Side-chain swaps in a nanobody designed against UPF0235 protein UX07_C0004G0031

The starting design was a nanobody (VHH) that sat with all three CDR loops against the bacterial UPF0235 protein UX07_C0004G0031, covering the end of a helix, the following loop and the neighbouring strands. Nothing was measured in an assay: all structures and changes in binding were computed predictions.

Target sequence: MTKICLKVKPGARKNQVIKKEDGSFAVSVTAPPKKGKANKAVIRLLTDYFGIAKSKIRVISGATSKNKIAEVSDA

Starting nanobody sequence: QVQLVESGGGLVRTGGSLRLSCAASGSTSGIAGFKWYRQAPGLQREWIATIFRDGNTKYASSVEGRFTGSRENEETVYLYLNNLEPEDTAVYYCEVYVLSLGRSYWGQGTQVTVSS

A model of the two together, with the target as the first chain:
């Protein structure tokens, strides 16, 4: 299990994942910050970024915050 | 540390087919999925396919229906390029992200050239 720090920008012009120098990820999603839509889009982008199944990623902290922690399983 | 080597590129006529391969070596147990990109002269590198750790695949709309990815094993994937057109001319790269190492690794690329 690996924990990753995310800084999320909902309602962005494009979907984007950028790994930052400090090891955190800047995640922009076009989805609005509403009814879990941004969180769902964030998980989808991370599955594409890492090439792992959606079931291997979940937000464990900051569900309503732009600063989130996700847990990634490589099992 | 992970090394990636792409191969299988070459010169092919319009409508032709190629099979690219990406072979990983080194500390490969932490590899999640494989991603394929291409870069045509003067253009930005473009994502074209992901071969997920579980064997599922996803494609960019520009290649869906023509390109097929498959996983041979944990260290080797293929990309089958069918119905190639001159616009597919590019250097094709594979990339992996290794979660345990916190970084990406890239191959050096393999050139695909499609002539009319």
């Amino acid at each position: 299990m690996t924990k990753i720090c995310l800084k999320v920008k909902p309602g962005a012009r494009k979907n984007q994942v950028i790994k930052k120098e400090d090891g955190s990820f800047a995640v922009s999603v076009t989805a609005p910050p509403k009814k879990g839509k941004a969180n769902k889009a964030v998980i989808r982008l991370l599955t594409d970024y890492f090439g792992i199944a959606k079931s291997k990623i979940r937000v464990i902290s900051g569900a309503t915050s732009k600063n989130k922690i996700a847990e990634v399983s490589d099992a | 540390q992970v090394q990636l080597v792409e191969s299988g590129g070459g010169l092919v006529r319009t409508g032709g087919s190629l099979r690219l391969s990406c072979a990983a070596s080194g500390s490969t147990s932490g590899i999640a999925g494989f991603k394929w990109y291409r870069q045509a002269p003067g253009l930005q590198r473009e994502w074209i396919a992901t071969i997920f750790r579980d064997g599922n695949t996803k494609y960019a709309s520009s290649v869906e229906g023509r390109f097929t990815g498959s996983r041979e094993n944990e260290e080797t994937v293929y990309l089958y390029l069918n119905n190639l057109e001159p616009e597919d001319t590019a250097v094709y790269y594979c990339e992996v992200y290794v979660l345990s190492l916190g970084r990406s690794y890239w191959g050096q690329g393999t050139q695909v050239t499609v002539s009319s």

Residues were numbered sequentially along each chain, without an antibody scheme. In CDR1, Gly33 formed a backbone-to-backbone hydrogen bond with target Phe50, and Lys35 bonded to the backbone of target Tyr49. In CDR2, Phe52 lay against target Asp48, Gly51 and Ile52, Arg53 bonded to the backbones of target Gly51 and Asp74, and Lys58 formed a salt bridge with target Asp48. In CDR3, Tyr97 rested on target Lys19, Phe25, Tyr49 and Phe50, Leu99 met target Phe50 and Val72, and the Gly102 backbone bonded to target Lys19. Each trial was made from, and compared with, the current lead, initially this design.

Trial 1 swapped phenylalanine 52 to isoleucine and arginine 53 to tyrosine, and predicted binding was weaker. The original pair had held the target's helix end and adjoining loop, whereas the variant could not be placed reliably. Neither swap could be blamed individually.

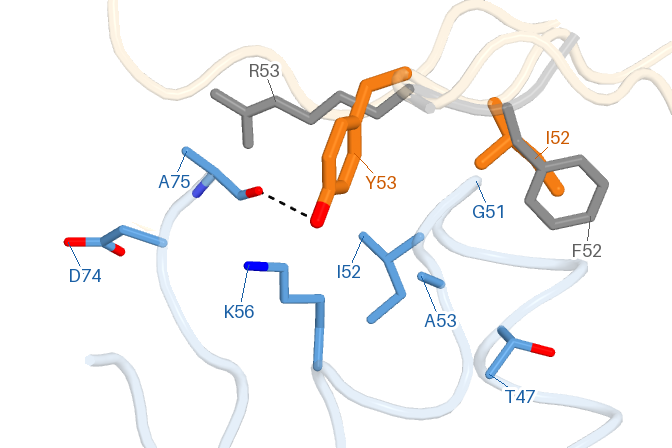
Phenylalanine 52 to isoleucine and arginine 53 to tyrosine near target Gly51, Ile52 and Asp74, with old side chains gray, new ones orange and target residues blue. Dashes in these pictures mark polar contacts in a single prediction; the text follows the consensus of the predictions, so the two can differ.

Trial 2 changed tyrosine 97 to phenylalanine and glycine 102 to arginine, which was expected to enhance affinity. Phe97 kept the tyrosine's contacts, suggesting that the hydroxyl was dispensable in this largely aromatic patch. Arg102 retained the backbone bond to target Lys19, lay against that residue and added a hydrogen bond to the backbone of target Gly23. Binder Leu99 also gained contact with target Thr2, Ile4 and Phe25. Both swaps entered the current lead, their separate contributions unresolved.

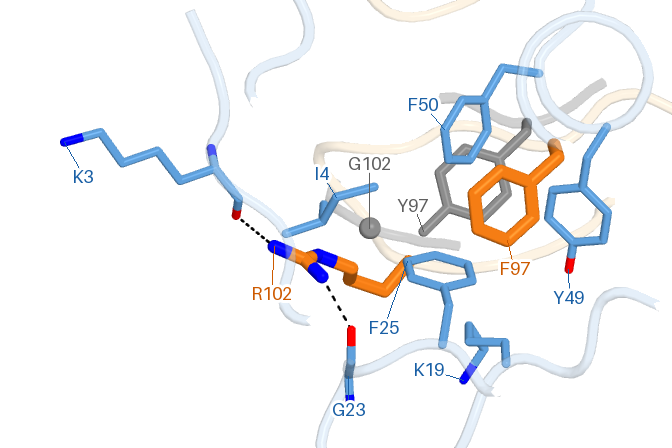
Tyrosine 97 to phenylalanine and glycine 102 to arginine, with target Lys19, Gly23, Phe25 and Phe50.

In trial 3, phenylalanine 52 to tyrosine and phenylalanine 97 to tyrosine sharply decreased predicted affinity. Each swap added a hydroxyl to an interface ring, and no dependable binding arrangement emerged. Burying a polar group can be costly, but the starting design had accommodated Tyr97, so the cause remained unclear.

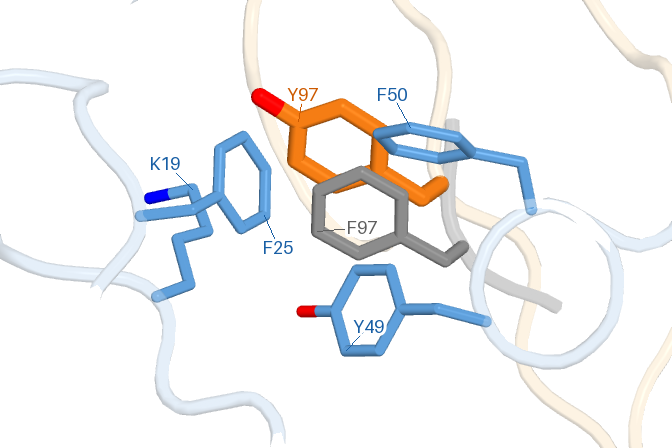
Phenylalanine 97 to tyrosine beside target Lys19, Phe25, Tyr49 and Phe50.

Trial 4 made a single swap, phenylalanine 52 to valine, and predicted binding was much weaker. The ring had covered target Gly51 and Ile52, and without it the nanobody's position was uncertain. A short, branched side chain probably could not replace a flat ring over the backbone exposed at a glycine.

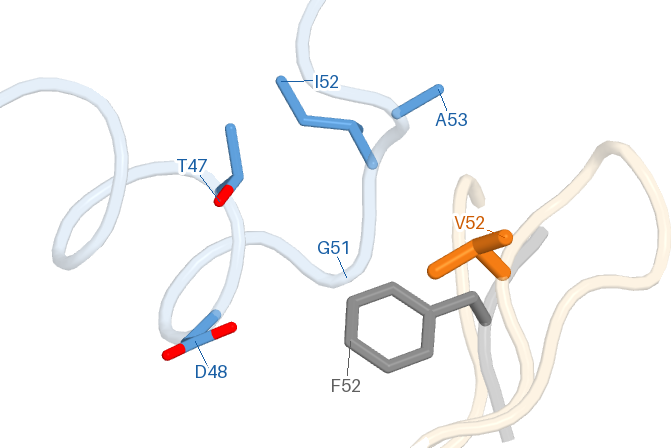
Phenylalanine 52 to valine beside target Asp48, Gly51 and Ile52.

Trial 5, aspartate 54 to methionine with phenylalanine 97 to tyrosine, was expected to reduce affinity greatly. Binder Asp54 had only grazed target Ala53, while Phe97 had occupied the aromatic patch. No reliable complex was obtained. The tyrosine shared with trial 3 was a suspect, although neither trial isolated it.

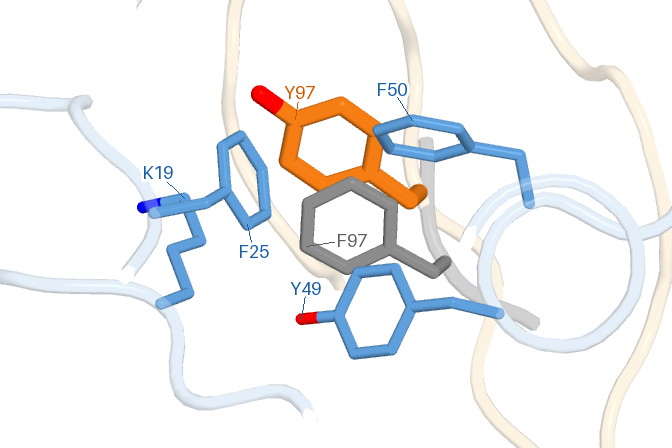
Phenylalanine 97 to tyrosine among target Lys19, Phe25, Tyr49 and Phe50.

Trial 6 changed glycine 33 to serine, and predicted affinity decreased steeply. The glycine had bonded backbone to backbone with target Phe50, and the serine variant found no convincing fit. That close approach may have left no room for even a small side chain.

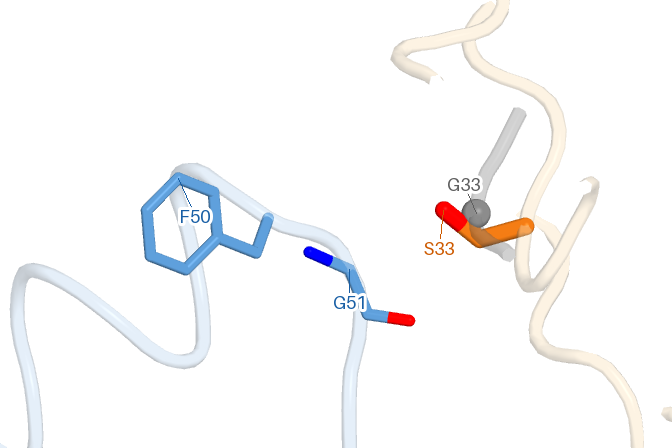
Glycine 33 to serine next to target Phe50 and Gly51.

Trial 7 changed alanine 32 to leucine, and predicted affinity increased greatly. Alanine had only brushed target Phe50, Gly51 and Ile52, whereas leucine settled against Phe50 and Ile52. Covering these hydrophobic side chains apparently outweighed the contacts that binder Leu99 lost with target Ile4 and Ala75. Leu32 joined Phe97 and Arg102 in the current lead.

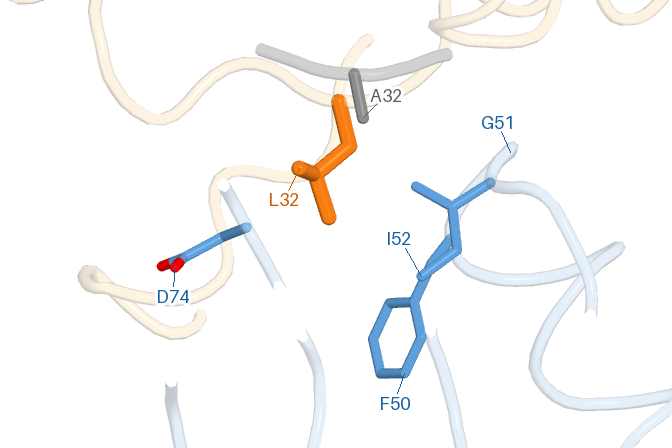
Alanine 32 to leucine beside target Phe50, Gly51, Ile52 and Asp74.

With threonine 50 to glutamine and phenylalanine 52 to leucine in trial 8, predicted binding was far weaker. Binder Thr50 had scarcely reached target Gly51, which the Phe52 ring had covered. The variant could not be positioned with confidence. The result fitted a need for a ring at binder position 52, though the glutamine might also have contributed.

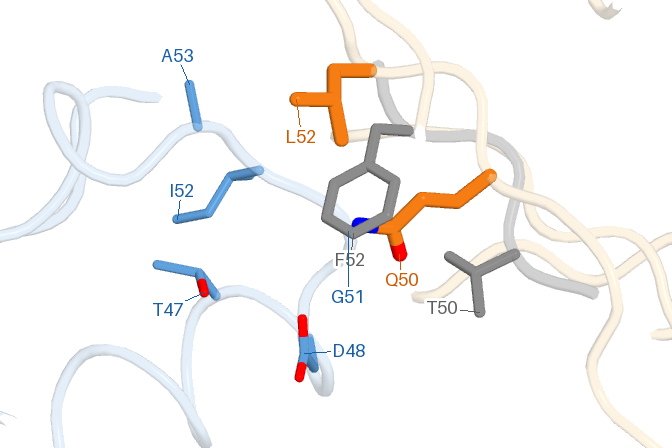
Threonine 50 to glutamine and phenylalanine 52 to leucine near target Asp48, Gly51 and Ile52.

Trial 9 combined leucine 32 to isoleucine with glycine 33 to glutamate and was expected to reduce affinity substantially. Both original residues had engaged target Phe50, and no trustworthy arrangement remained. Crowding at position 33 would agree with the serine result, but the effect of isoleucine could not be separated.

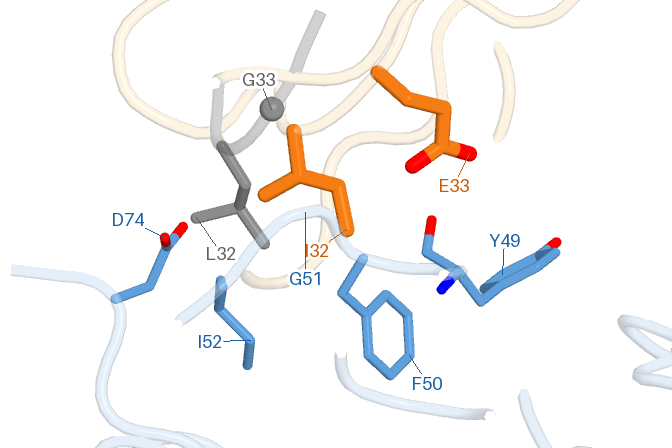
Leucine 32 to isoleucine and glycine 33 to glutamate near target Tyr49, Phe50 and Ile52.

In trial 10, phenylalanine 52 to glutamine and phenylalanine 97 to glutamate made predicted binding much weaker. Gln52 hydrogen-bonded to the backbone of target Gly51, and Glu97 formed a salt bridge with target Lys19 but left the aromatic patch. The nanobody shifted, bringing its Tyr37 to target Tyr49 and its Gln44 to target Ile18, while losing the Leu32 contacts and the Gly33 backbone bond. The new polar bonds seemed poor compensation for the lost hydrophobic contact.

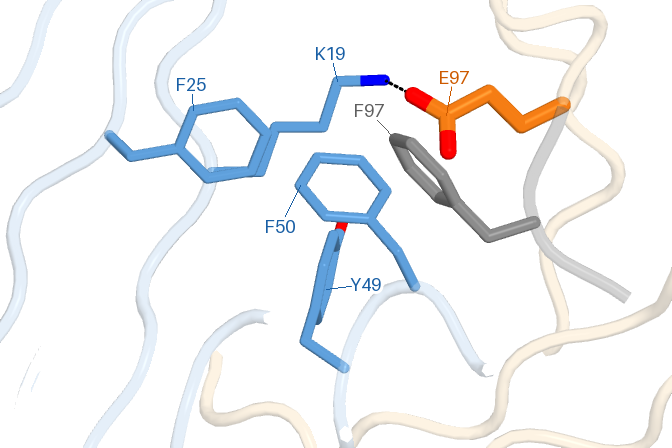
Phenylalanine 97 to glutamate with target Lys19, Phe25, Tyr49 and Phe50.

Trial 11 swapped leucine 32 to proline and threonine 50 to tyrosine, with a large decrease in predicted affinity. The variant had no well-defined placement. Proline might have sacrificed leucine's contacts with target Phe50 and Ile52 or distorted CDR1, and the bulky tyrosine might have crowded the interface.

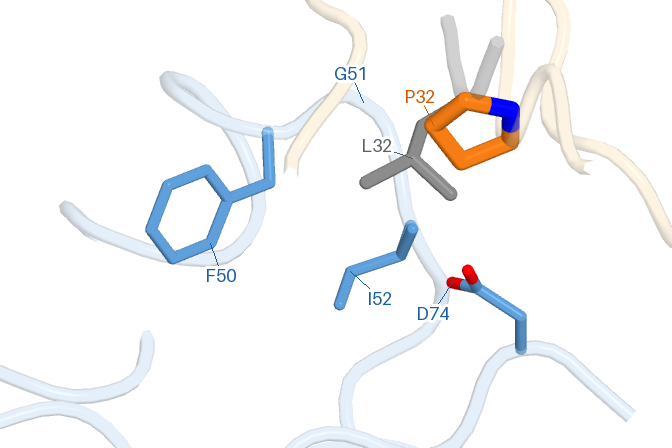
Leucine 32 to proline beside target Phe50, Gly51, Ile52 and Asp74.

Trial 12, phenylalanine 97 to glutamate with leucine 99 to histidine, gave far weaker predicted binding. The nanobody sat differently, with Glu97 again paired with target Lys19. Leu99 had lain against target Thr2, Phe25, Phe50 and Val72, but His99 merely skimmed target Ala75. Making both positions polar probably removed the hydrophobic anchor of CDR3.

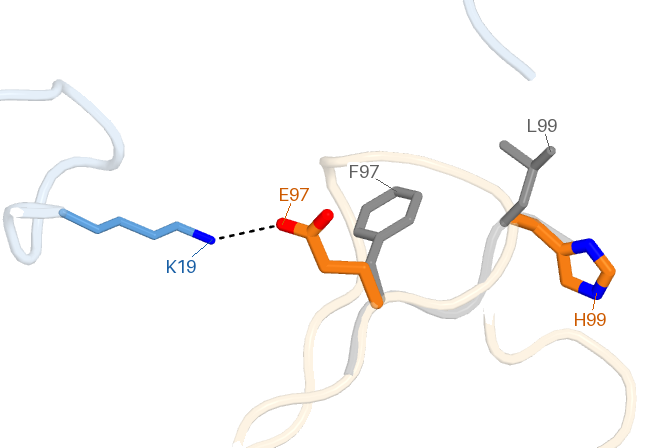
Phenylalanine 97 to glutamate and leucine 99 to histidine near target Lys19, with the old binder laid onto the new pose.

Trial 13 changed phenylalanine 52 to tyrosine and arginine 53 to phenylalanine, and predicted affinity decreased markedly. Tyr52 kept the ring's contacts and added a hydrogen bond and close contact with target Asp48. Phe53 preserved the backbone bond to target Gly51 but lost arginine's bond to the backbone of target Asp74. Removing a positive, hydrogen-bonding side chain near that acidic residue was a plausible cost, although the contacts hardly explained so large a drop.

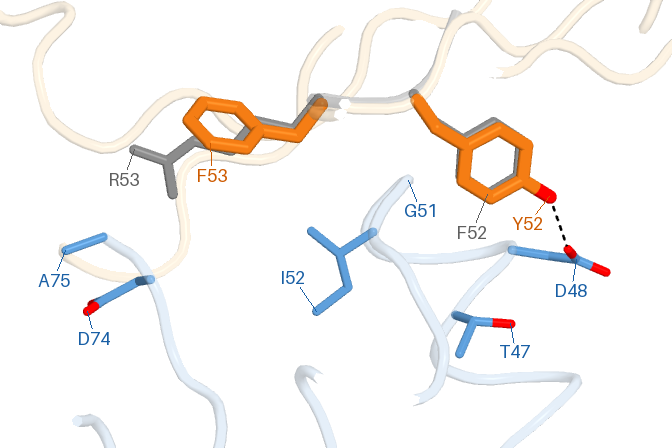
Phenylalanine 52 to tyrosine and arginine 53 to phenylalanine near target Asp48, Gly51 and Asp74.

The swap in trial 14, arginine 102 to aspartate, was expected to reduce affinity severely. Aspartate gained a salt bridge with target Lys19 but gave up the backbone-mediated bonds with target Lys19 and Gly23. Binder Lys35 also lost a bond to the backbone of target Asp48, and binder Leu99 parted from target Phe25. Reach and hydrogen bonding appeared to matter more here than complementing the lysine's charge.

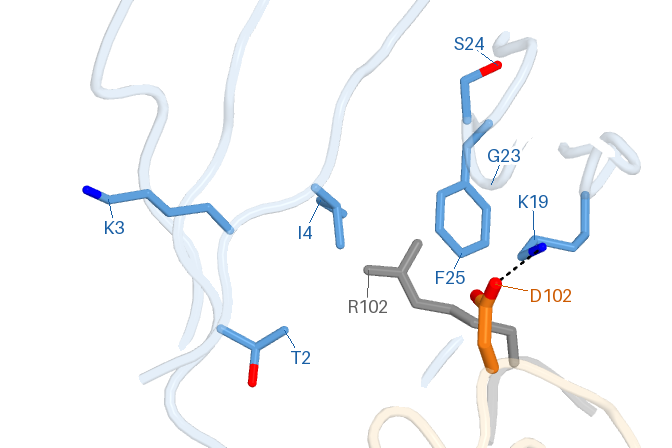
Arginine 102 to aspartate near target Lys3, Lys19, Gly23 and Phe25.

Trial 15 swapped leucine 32 to phenylalanine and left predicted affinity essentially unchanged. The ring kept contact with target Phe50 and Ile52 and extended to Val72 and Asp74, while binder Phe52 gained contact with target Asp48. Leucine had perhaps already covered the most useful surface, and it stayed in the current lead.

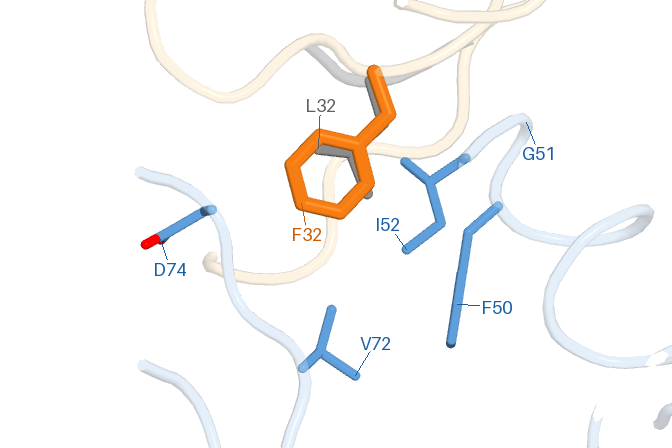
Leucine 32 to phenylalanine beside target Phe50, Ile52, Val72 and Asp74.

After leucine 32 to methionine and phenylalanine 97 to asparagine in trial 16, predicted binding was weaker. Met32 retained leucine's contacts and reached target Asp74, but Asn97 kept only target Phe50. Binder Leu99 regained target Ile4, and binder Lys35 lost its bond to target Asp48. Placing a small polar residue at the aromatic patch was the likelier cause.

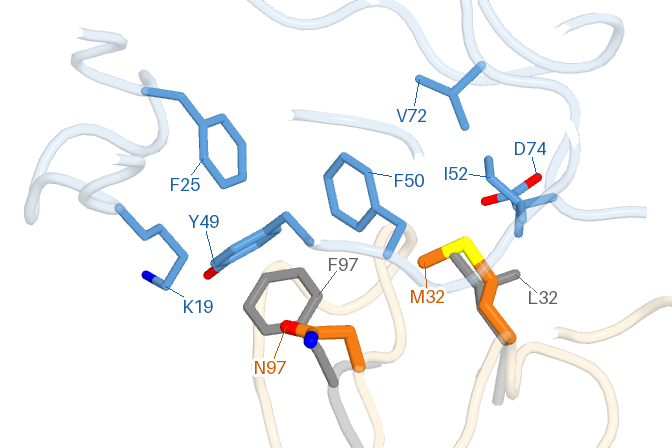
Leucine 32 to methionine and phenylalanine 97 to asparagine with target Phe25, Tyr49, Phe50 and Ile52.

Trial 17 paired phenylalanine 52 to tyrosine with leucine 99 to valine, and predicted binding was stronger. Tyr52 lay against target Asp48, Gly51 and Ile52 and hydrogen-bonded to Asp48. The smaller Val99 kept target Thr2, Phe50 and Val72 but not Phe25, and binder Arg102 settled against target Gly23. Binder Leu32 lost contact with target Phe50, and binder Lys35 and Arg53 lost their bonds to target Asp48 and Asp74, respectively. The tyrosine's bond may have helped, but trials 3 and 13 suggested that any benefit depended on the accompanying swap. Both swaps entered the current lead.

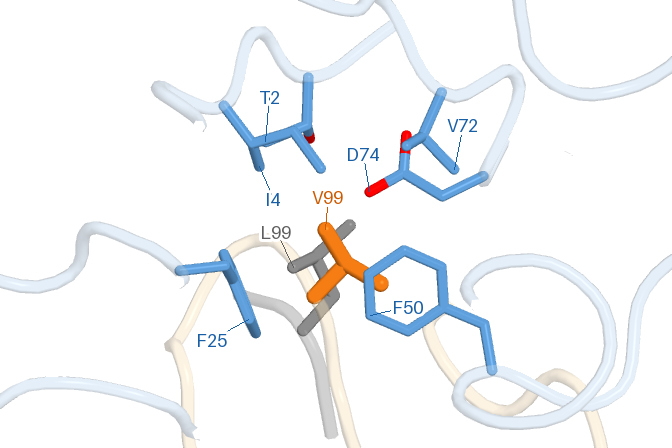
Leucine 99 to valine beside target Thr2, Phe25, Phe50 and Val72.

Trial 18, threonine 57 to valine, made no appreciable difference to predicted binding. Neither side chain touched the target consistently, which probably explained the result, and the swap was not retained.

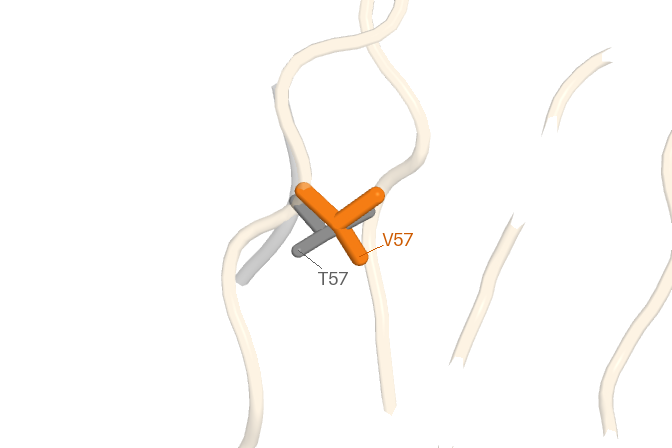
Threonine 57 to valine, with no target residue close enough to be drawn.

The best design overall came from trial 17 and carried Leu32, Tyr52, Phe97, Val99 and Arg102. Its predicted binding was far stronger than that of the starting design, and its interface was modelled with confidence. In the final complex, Leu32 rested on target Ile52 and Asp74, while Arg102 lay along target Lys19 and Gly23 and bonded to the backbone of target Lys3.

Final nanobody sequence: QVQLVESGGGLVRTGGSLRLSCAASGSTSGILGFKWYRQAPGLQREWIATIYRDGNTKYASSVEGRFTGSRENEETVYLYLNNLEPEDTAVYYCEVFVVSLRRSYWGQGTQVTVSS

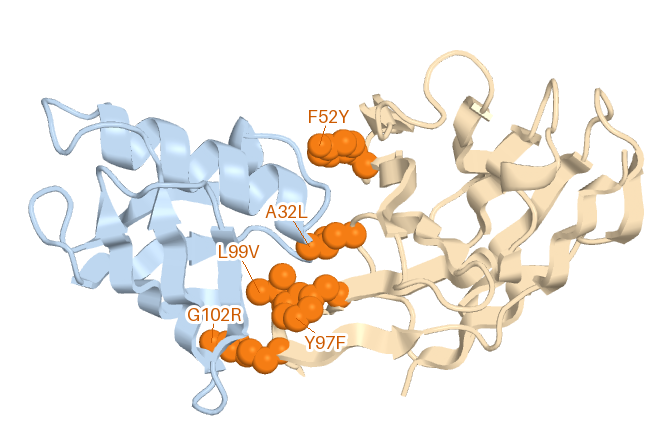
The whole final complex, with the target pale blue, the binder pale orange and side chains that differ from the start as orange spheres.

Taken together, the predictions favored hydrophobic cover around target Phe50, bordered by hydrogen bonds. On the binder, this meant phenylalanine at 97 against the aromatic patch, leucine or phenylalanine at 32 against target Ile52, and valine or leucine at 99. They favored glycine at 33 for a close backbone approach, arginine at 102 to reach the target's strands, and an aromatic ring at 52, where tyrosine came out ahead only alongside Val99. Binder Lys35, Arg53 and Lys58 supplied the remaining polar contacts, though none was varied alone. The predictions disfavored a side chain at 33, a non-aromatic residue at 52 and, on the evidence of paired swaps, polar residues at 97 or 99. Acidic residues facing target Lys19 formed salt bridges, yet every design with such a bridge was predicted to bind much more weakly.